User: The target is a MarR family transcriptional regulator from Actinomycetes: MTEPDISTLLDDAYRALEAELHRQLDAAGFADIRPAHGKVFETIGQDGNRLTAMAEQARITKGAMAELVDYLEARGYVQRAPDPRDGRAKIVRLTPRGWEAVQVAAAAIVDVEDRWQAGLGPRRMATLRRALAEMPGLLTSVETLP

The starting binder is a 71-residue minibinder: SNQRLEIFGRLREIRDENVANGGTDAELDAEVDKLKAYVREVTIDPEDAEALIGVIEGLAEFFKKKQRAAQ

This is the structural model for those sequences.
């Protein structure tokens, strides 16, 4: 093959973003946040979330999610707390330090997107964004078979 | 659904529209204030709402700094 397939292209683009994201996290004092921890930040929400729901949303085992959460809790990014909606349940929520890391990560992603737009131009970037947003739904719209 | 990711998406849209229209920092802040009000409306715990609003404010300041650097 003279050209890489789409899975390689998507992976290479994502790895470039991931590398720059973590470079900026490291520079801001969050070097202990590793790529796998993204699963926590992506599922925790602004109000916090139950560990079982986070695991289901991230498509990993409850045990694997618990390990990621334990790591981040030990380093002060998240904490387990009573669910304000049902005090018998526990949630995982961001601490102030966790929110600082979220801000750095969000700014890094904006910076990456701006740098890609500078290289590609705004029209190509907008087309790419629309295509990427549509692609997951095209694979999940499978016709139901009897 | 992940409301935080939707909120960051809306913030990006606000920034992009402002840039496209040659908008001022004050015009950017006016649209950002609407997003902050939305966050207060949809976030259950007020402490969490203010934390997310703090992130939104930090990002808005980051946008302004990037715009000045590009000039």
């Amino acid at each position: 093959m003279t050209e890489p397939d789409i899975s390689t292209l998507l992976d290479d683009a994502y790895r470039a973003l991931e590398a720059e994201l973590h470079r900026q996290l490291d520079a801001a004092g969050f070097a202990d946040i590793r790529p796998a921890h993204g699963k926590v930040f992506e599922t925790i929400g602004q109000d916090g979330n139950r560990l079982t729901a986070m695991a289901e949303q991230a498509r990993i085992t409850k045990g694997a999610m618990a390990e990621l959460v334990d790591y981040l809790e030990a380093r002060g990014y998240v904490q387990r707390a009573p669910d304000p909606r049902d005090g018998r349940a526990k949630i995982v929520r961001l601490t102030p330090r966790g929110w600082e890391a979220v801000q750095v990560a969000a700014a890094a992603i904006v910076d990456v997107e701006d740098r890609w737009q500078a290289g590609l131009g705004p029209r190509r970037m907008a087309t790419l964004r629309r295509a990427l947003a549509e692609m997951p739904g095209l694979l999940t719209s499978v016709e139901t078979l009897p | 659904s992940n409301q935080r990711l939707e909120i960051f998406g809306r913030l990006r849209e606000i920034r992009d529209e402002n840039v496209a229209n040659g908008g001022t920092d004050a015009e950017l802040d006016a649209e950002v204030d609407k997003l902050k009000a939305y966050v207060r409306e949809v976030t259950i715990d007020p402490e969490d709402a203010e934390a997310l609003i703090g992130v939104i404010e930090g990002l808005a300041e980051f946008f302004k700094k990037k715009q000045r650097a590009a000039q």

Where does it sit?

Expert: Its first and third helices lie along the target helix spanning Trp99 to Asp114, while the start of its third helix and the preceding loop meet target Gln46 and Asp47. All structures and outcomes here come from computation, not experiment.

User: The first trial is Val55Tyr. What happens?

Expert: Binder Val55 rests against target Trp99 and Gln103. With tyrosine, the modelled interface deteriorates sharply. No reliable pose emerges, suggesting the ring is too large here.

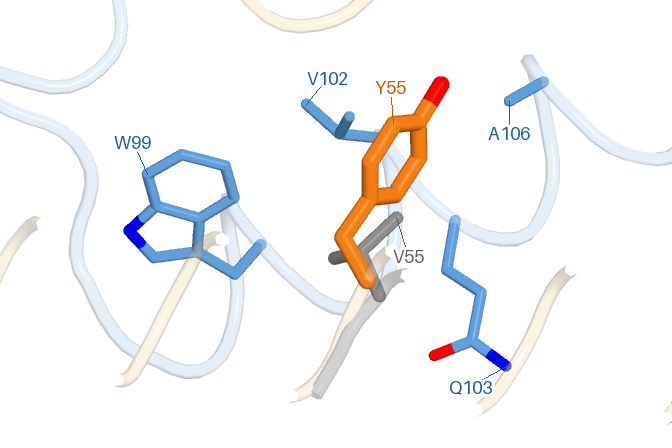
Val55Tyr overlaid on the earlier pose near target Trp99 and Gln103, with the old side chain gray, the new orange and target residues blue. Only one of the repeated predictions is pictured each time, with dashes for its possible hydrogen bonds; some don't hold up in repeat predictions, and the text doesn't count them.

User: What about Asp48Val with Gly58Gln?

Expert: Binder Asp48 touches target Gln46 and pairs with Arg93, but lies near the like-charged Asp47; binder Gly58 grazes target Gln103. The modelled interface deteriorates. The pose is uncertain, and neither mutation can be singled out.

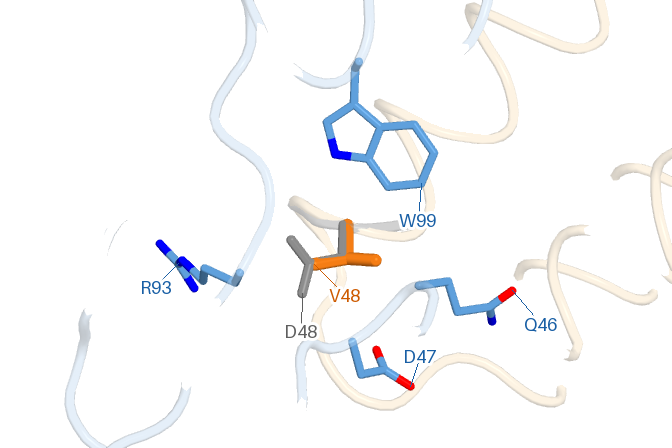
Asp48Val near target Gln46, Asp47 and Arg93.

User: And Asn2Ala, Gln3Ser and Asp48Tyr together?

Expert: Besides Asp48's contacts, binder Asn2 brushes target Glu42, and binder Gln3 hydrogen-bonds to target Gln46. This set makes the modelled interface deteriorate. Tyr48 packs broadly and bonds to the target's Leu94 backbone, but the Gln3 bond and the salt bridge to Arg93 vanish, perhaps outweighing those gains.

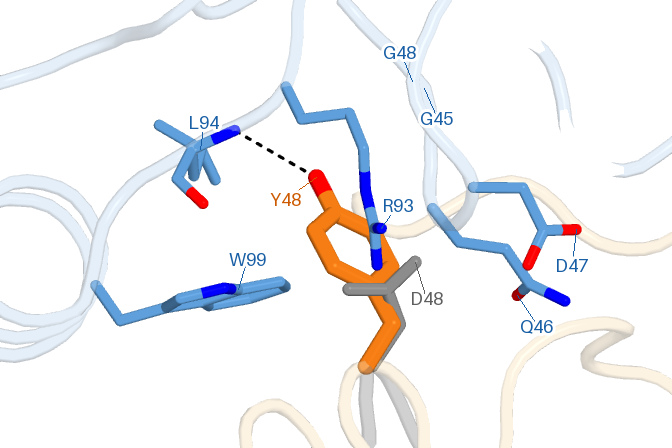
Asp48Tyr near target Asp47, Arg93, Leu94 and Trp99.

User: How does Ile7Ala fare?

Expert: Binder Ile7 only skims target Gln46. The modelled interface deteriorates, with no dependable pose. So faint a contact explains little; isoleucine may support the binder's own fold.

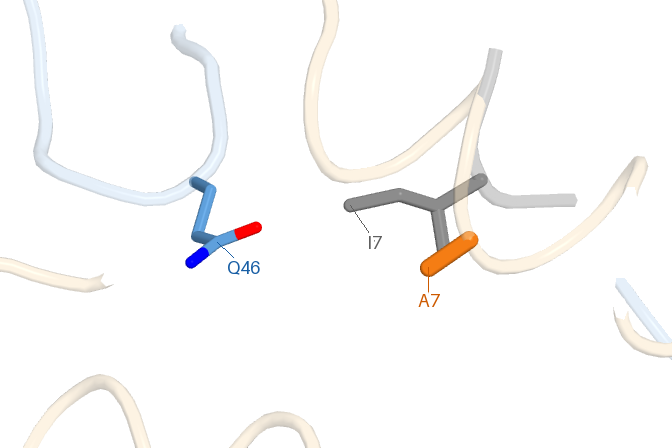
Ile7Ala near target Gln46.

User: Next is Asp48Asn with Lys65Glu.

Expert: Binder Asp48 sits between target Asp47 and Arg93, while Lys65 has no lasting target contact. The modelled interface improves greatly, and this becomes the working design. Asn48 hydrogen-bonds to target Asp47 and the Gln46 backbone, and binder Asp45's backbone also bonds to Asp47. Glu65 makes no contact. Replacing repulsion with a similarly sized hydrogen-bond donor probably helps, though the mutations are not separated.

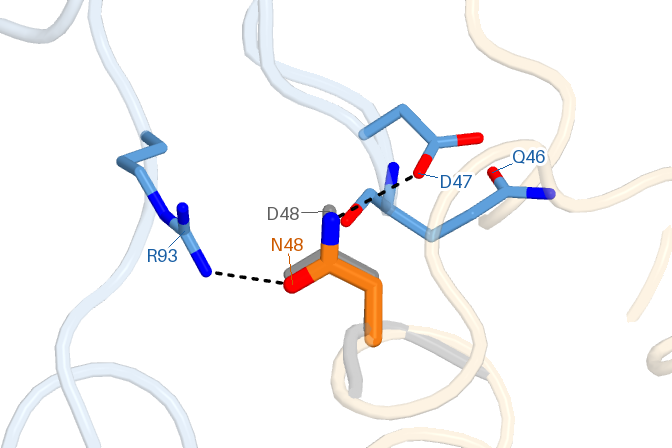
Asp48Asn near target Gln46, Asp47 and Arg93.

User: What does Lys66His do?

Expert: Binder Lys66 forms salt bridges with target Asp111 and Asp114. Here the modelled interface deteriorates badly. Histidine hardly reaches them, probably because it is shorter and mostly uncharged.

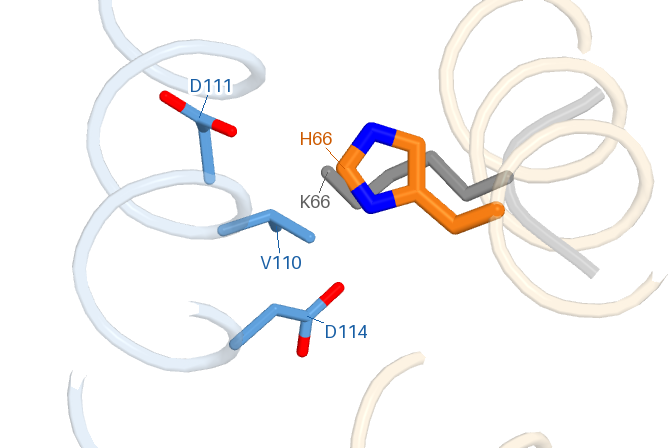
Lys66His near target Asp111 and Asp114.

User: And Phe8Leu with Asn48Asp?

Expert: Binder Phe8 lies against target Val102 and Ala106, and Asn48 bonds to the target loop. A steep deterioration of the modelled interface follows. Leu8 only grazes Ala106. Asp48 regains target Arg93, but the hydrogen bonds go and the likely repulsion from Asp47 returns. Either mutation could contribute.

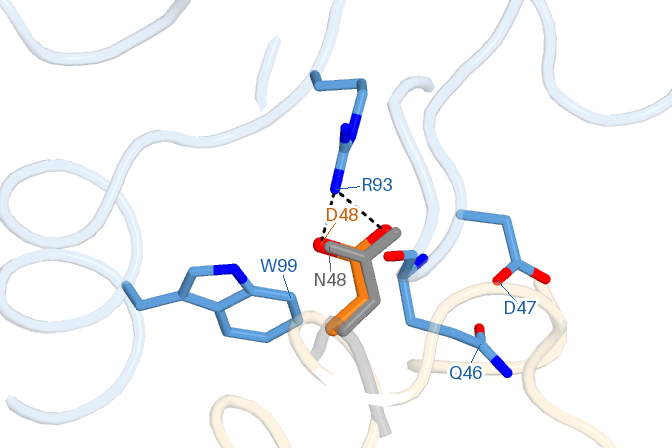
Asn48Asp near target Gln46, Asp47 and Arg93.

User: Suppose Asn48Arg comes with Lys66Arg?

Expert: Binder Asn48 holds target Gln46 and Asp47, and Lys66 holds target Asp111 and Asp114. The modelled interface deteriorates severely, leaving no trustworthy pose. Arginine's charge should suit either acidic spot, so its shape may fit poorly in at least one.

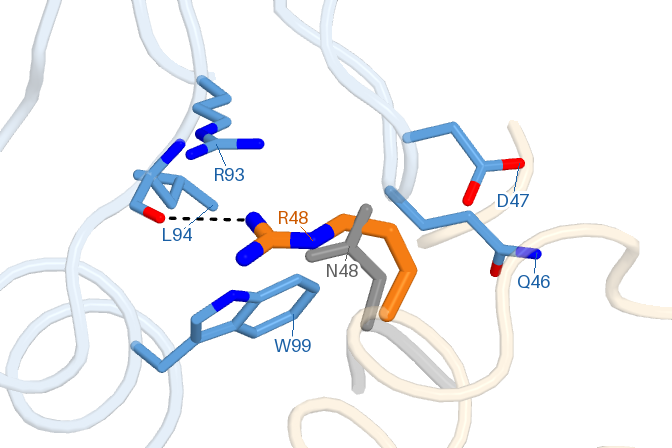
Asn48Arg near target Gln46, Asp47 and Arg93.

User: What about Phe8Leu with Lys66Met?

Expert: Binder Phe8 covers target Val102 and Ala106, while Lys66 pairs with the target aspartates. The modelled interface deteriorates markedly. Leu8 keeps only a faint contact and Met66 has no steady one. Methionine has nearly lysine's length, so the missing charge is a plausible cause.

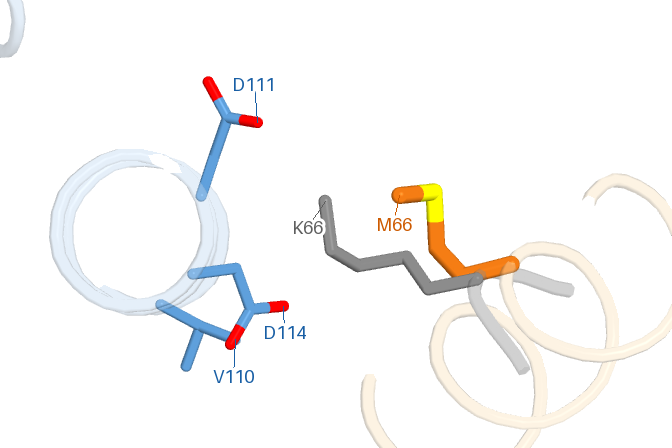
Lys66Met near target Asp111 and Asp114.

User: And Ser1Met, Leu5Ala and Arg15Met?

Expert: Binder Ser1 brushes target Gln57, Leu5 leans on target Glu42, and Arg15 pairs with target Asp114. Together they make the modelled interface deteriorate. All these positions lose contact, and binder Phe63 leaves target Val110. Binder Arg12 picks up Asp114, apparently without making up the loss.

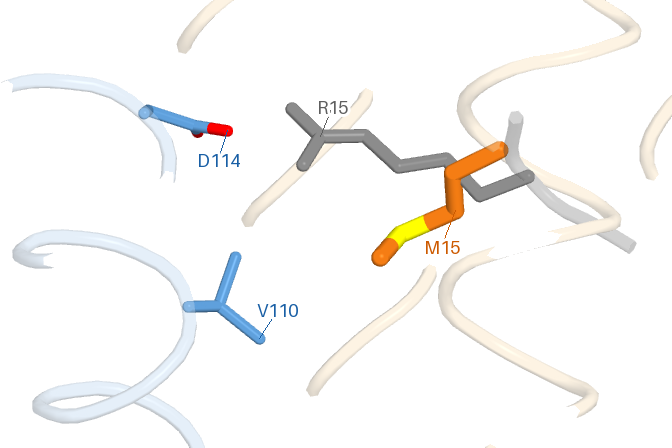
Arg15Met near target Val110 and Asp114.

User: What comes of Arg4Met?

Expert: Binder Arg4 bonds to the target's Phe41 backbone and lies against Trp99 and Val102. The modelled interface improves, and the working design takes the mutation. Met4 packs against target Gly45, Gln46 and Trp99, retaining the backbone bond to Gln46. A flexible, uncharged chain probably suits this partly hydrophobic niche, even without the Phe41 bond.

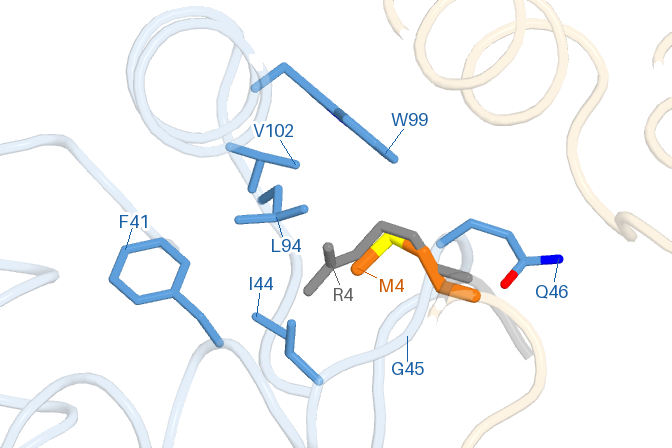
Arg4Met near target Phe41, Gly45, Gln46 and Trp99.

User: And Glu27Asp?

Expert: Binder Glu27, in the second helix, has no persistent target contact. The modelled interface is essentially unchanged, so the working design stays. Aspartate keeps the charge and likewise makes no contact.

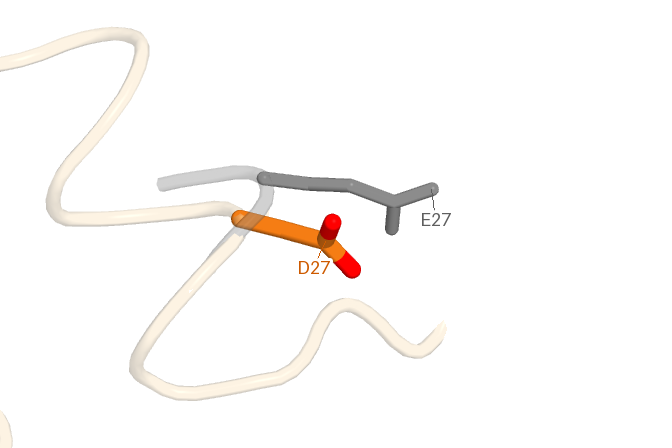
Glu27Asp, with no target residue close enough to draw.

User: What about Phe8Leu alone?

Expert: Binder Phe8 now touches only target Val102. The modelled interface holds about level, and Phe8 stays. Leu8 loses contact, while binder Met4 gains target Leu94. This suggests that positions 48 and 66 drove the earlier losses involving Phe8Leu, although those designs still had Arg4.

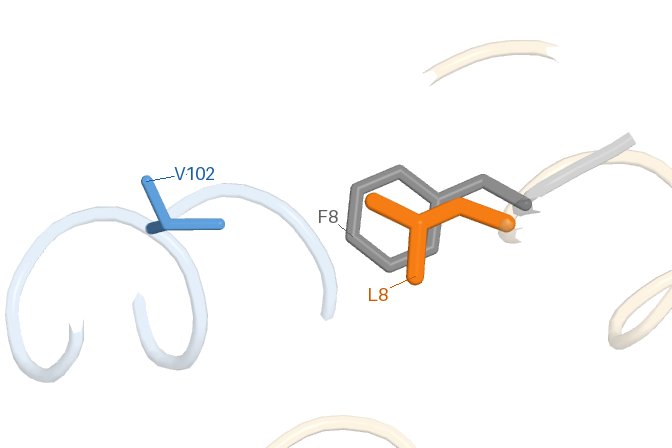
Phe8Leu near target Val102.

User: Next are Asp45Met, Ala60Val and Phe62Leu.

Expert: Binder Asp45 bonds through its backbone to target Asp47, Ala60 has no steady contact, and Phe62 rests on target Ala107 and Val110. The modelled interface improves, and all three enter the working design. Met45 keeps the bond and reaches target Pro84, Leu62 keeps the same partners, and Val60 remains out of contact. Binder Phe8 regains target Ala106. Extra packing and less negative charge near Asp47 may help, but no mutation is isolated.

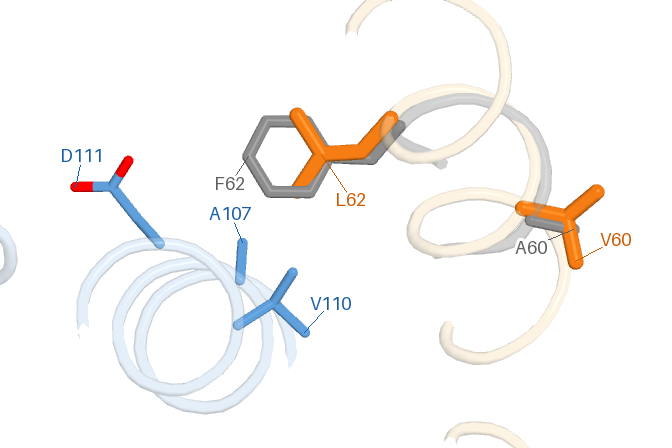
Phe62Leu and Ala60Val, with target Ala107, Val110 and Asp111.

User: How about Arg15Ile, Glu47Asp and Leu59Phe?

Expert: Binder Arg15 pairs with target Asp114, binder Glu47 has no stable contact, and Leu59 sits on target Ala106 and Ala107. The modelled interface deteriorates drastically. Ile15 loses the salt bridge, and position 47 still makes no contact. Phe59 shifts to target Val110, which binder Leu62 and Phe63 lose, so crowding may compound the lost charge.

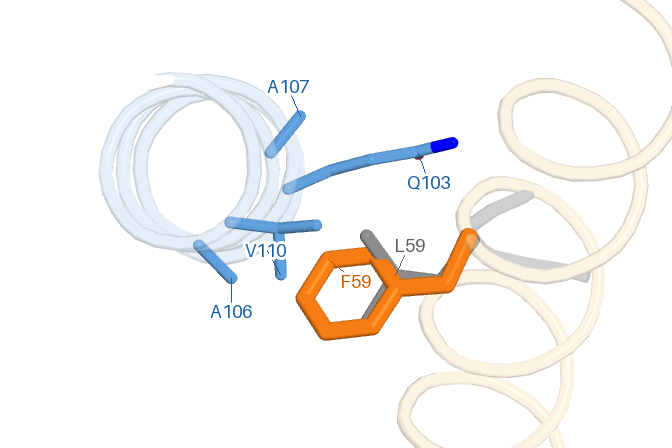
Leu59Phe near target Ala106, Ala107 and Val110.

User: And Ile44Thr with Lys66Asp?

Expert: Binder Ile44 packs against target Asp47 and Arg85, and Lys66 bridges to target Asp111 and Asp114. With this pair, the modelled interface deteriorates. Thr44 gains a hydrogen bond to Arg85, but Asp66 puts negative charge beside Asp114, the likelier culprit given the other losses at position 66.

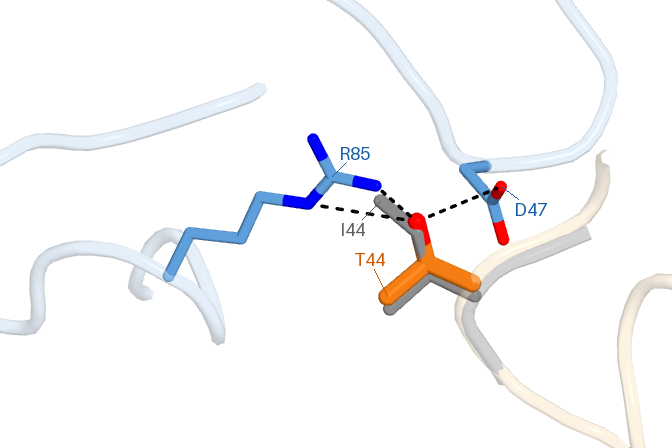
Ile44Thr near target Asp47 and Arg85.

User: What about Arg15Met, Ala51Met and Phe63Trp?

Expert: Binder Arg15 pairs with target Asp114, Ala51 touches target Trp99, and Phe63 touches target Val110. The modelled interface deteriorates. Met51 keeps Trp99, but Met15 loses the salt bridge, Trp63 merely grazes Asp114, and binder Leu62 leaves target Ala107 and Val110. Lost charge and added bulk may both matter.

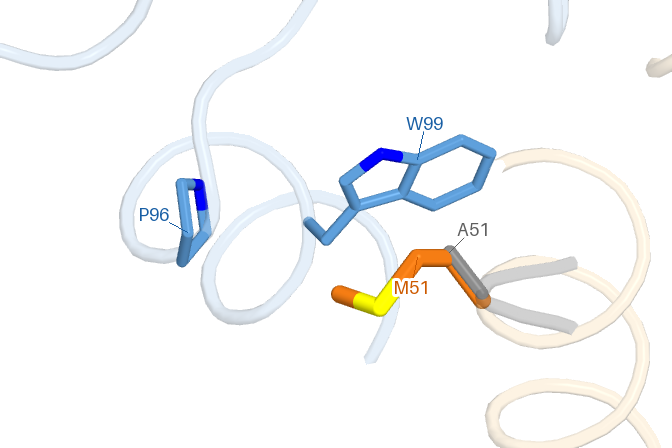
Ala51Met near target Pro96 and Trp99.

User: Which design is best overall?

Expert: The one carrying Arg4Met, Asp45Met, Asp48Asn, Ala60Val, Phe62Leu and Lys65Glu. Its modelled interface is confidently predicted and greatly improved over the start: SNQMLEIFGRLREIRDENVANGGTDAELDAEVDKLKAYVREVTIMPENAEALIGVIEGLVELFKEKQRAAQ

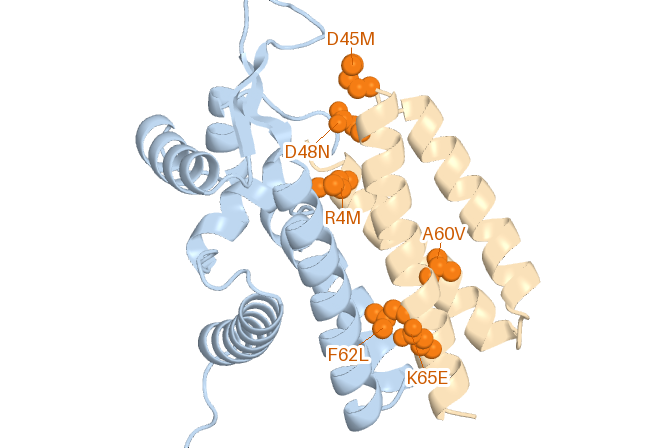
The final complex, with the target pale blue, the binder pale orange and the changed side chains as orange spheres.

User: What does this target want from a binder?

Expert: The predictions favor three features. At the target's Gln46 and Asp47 loop, they favor a compact, neutral hydrogen-bond donor at binder position 48, with backbone bonds from positions 44 and 45 and methionine at 4 packing toward target Trp99.

From target Trp99 to Val110, they favor the hydrophobic face formed by binder Ala51, Leu52, Val55, Leu59, Leu62 and Phe63. At target Asp111 and Asp114, they favor long, positive side chains: binder Lys66 and Arg15.

They disfavor negative charge facing the target's aspartates, loss of those positive residues, trimming binder Ile7, and bulkier side chains on the hydrophobic face. The case against bulk is clearest at position 55, since the enlargements at 51, 59 and 63 come with other mutations.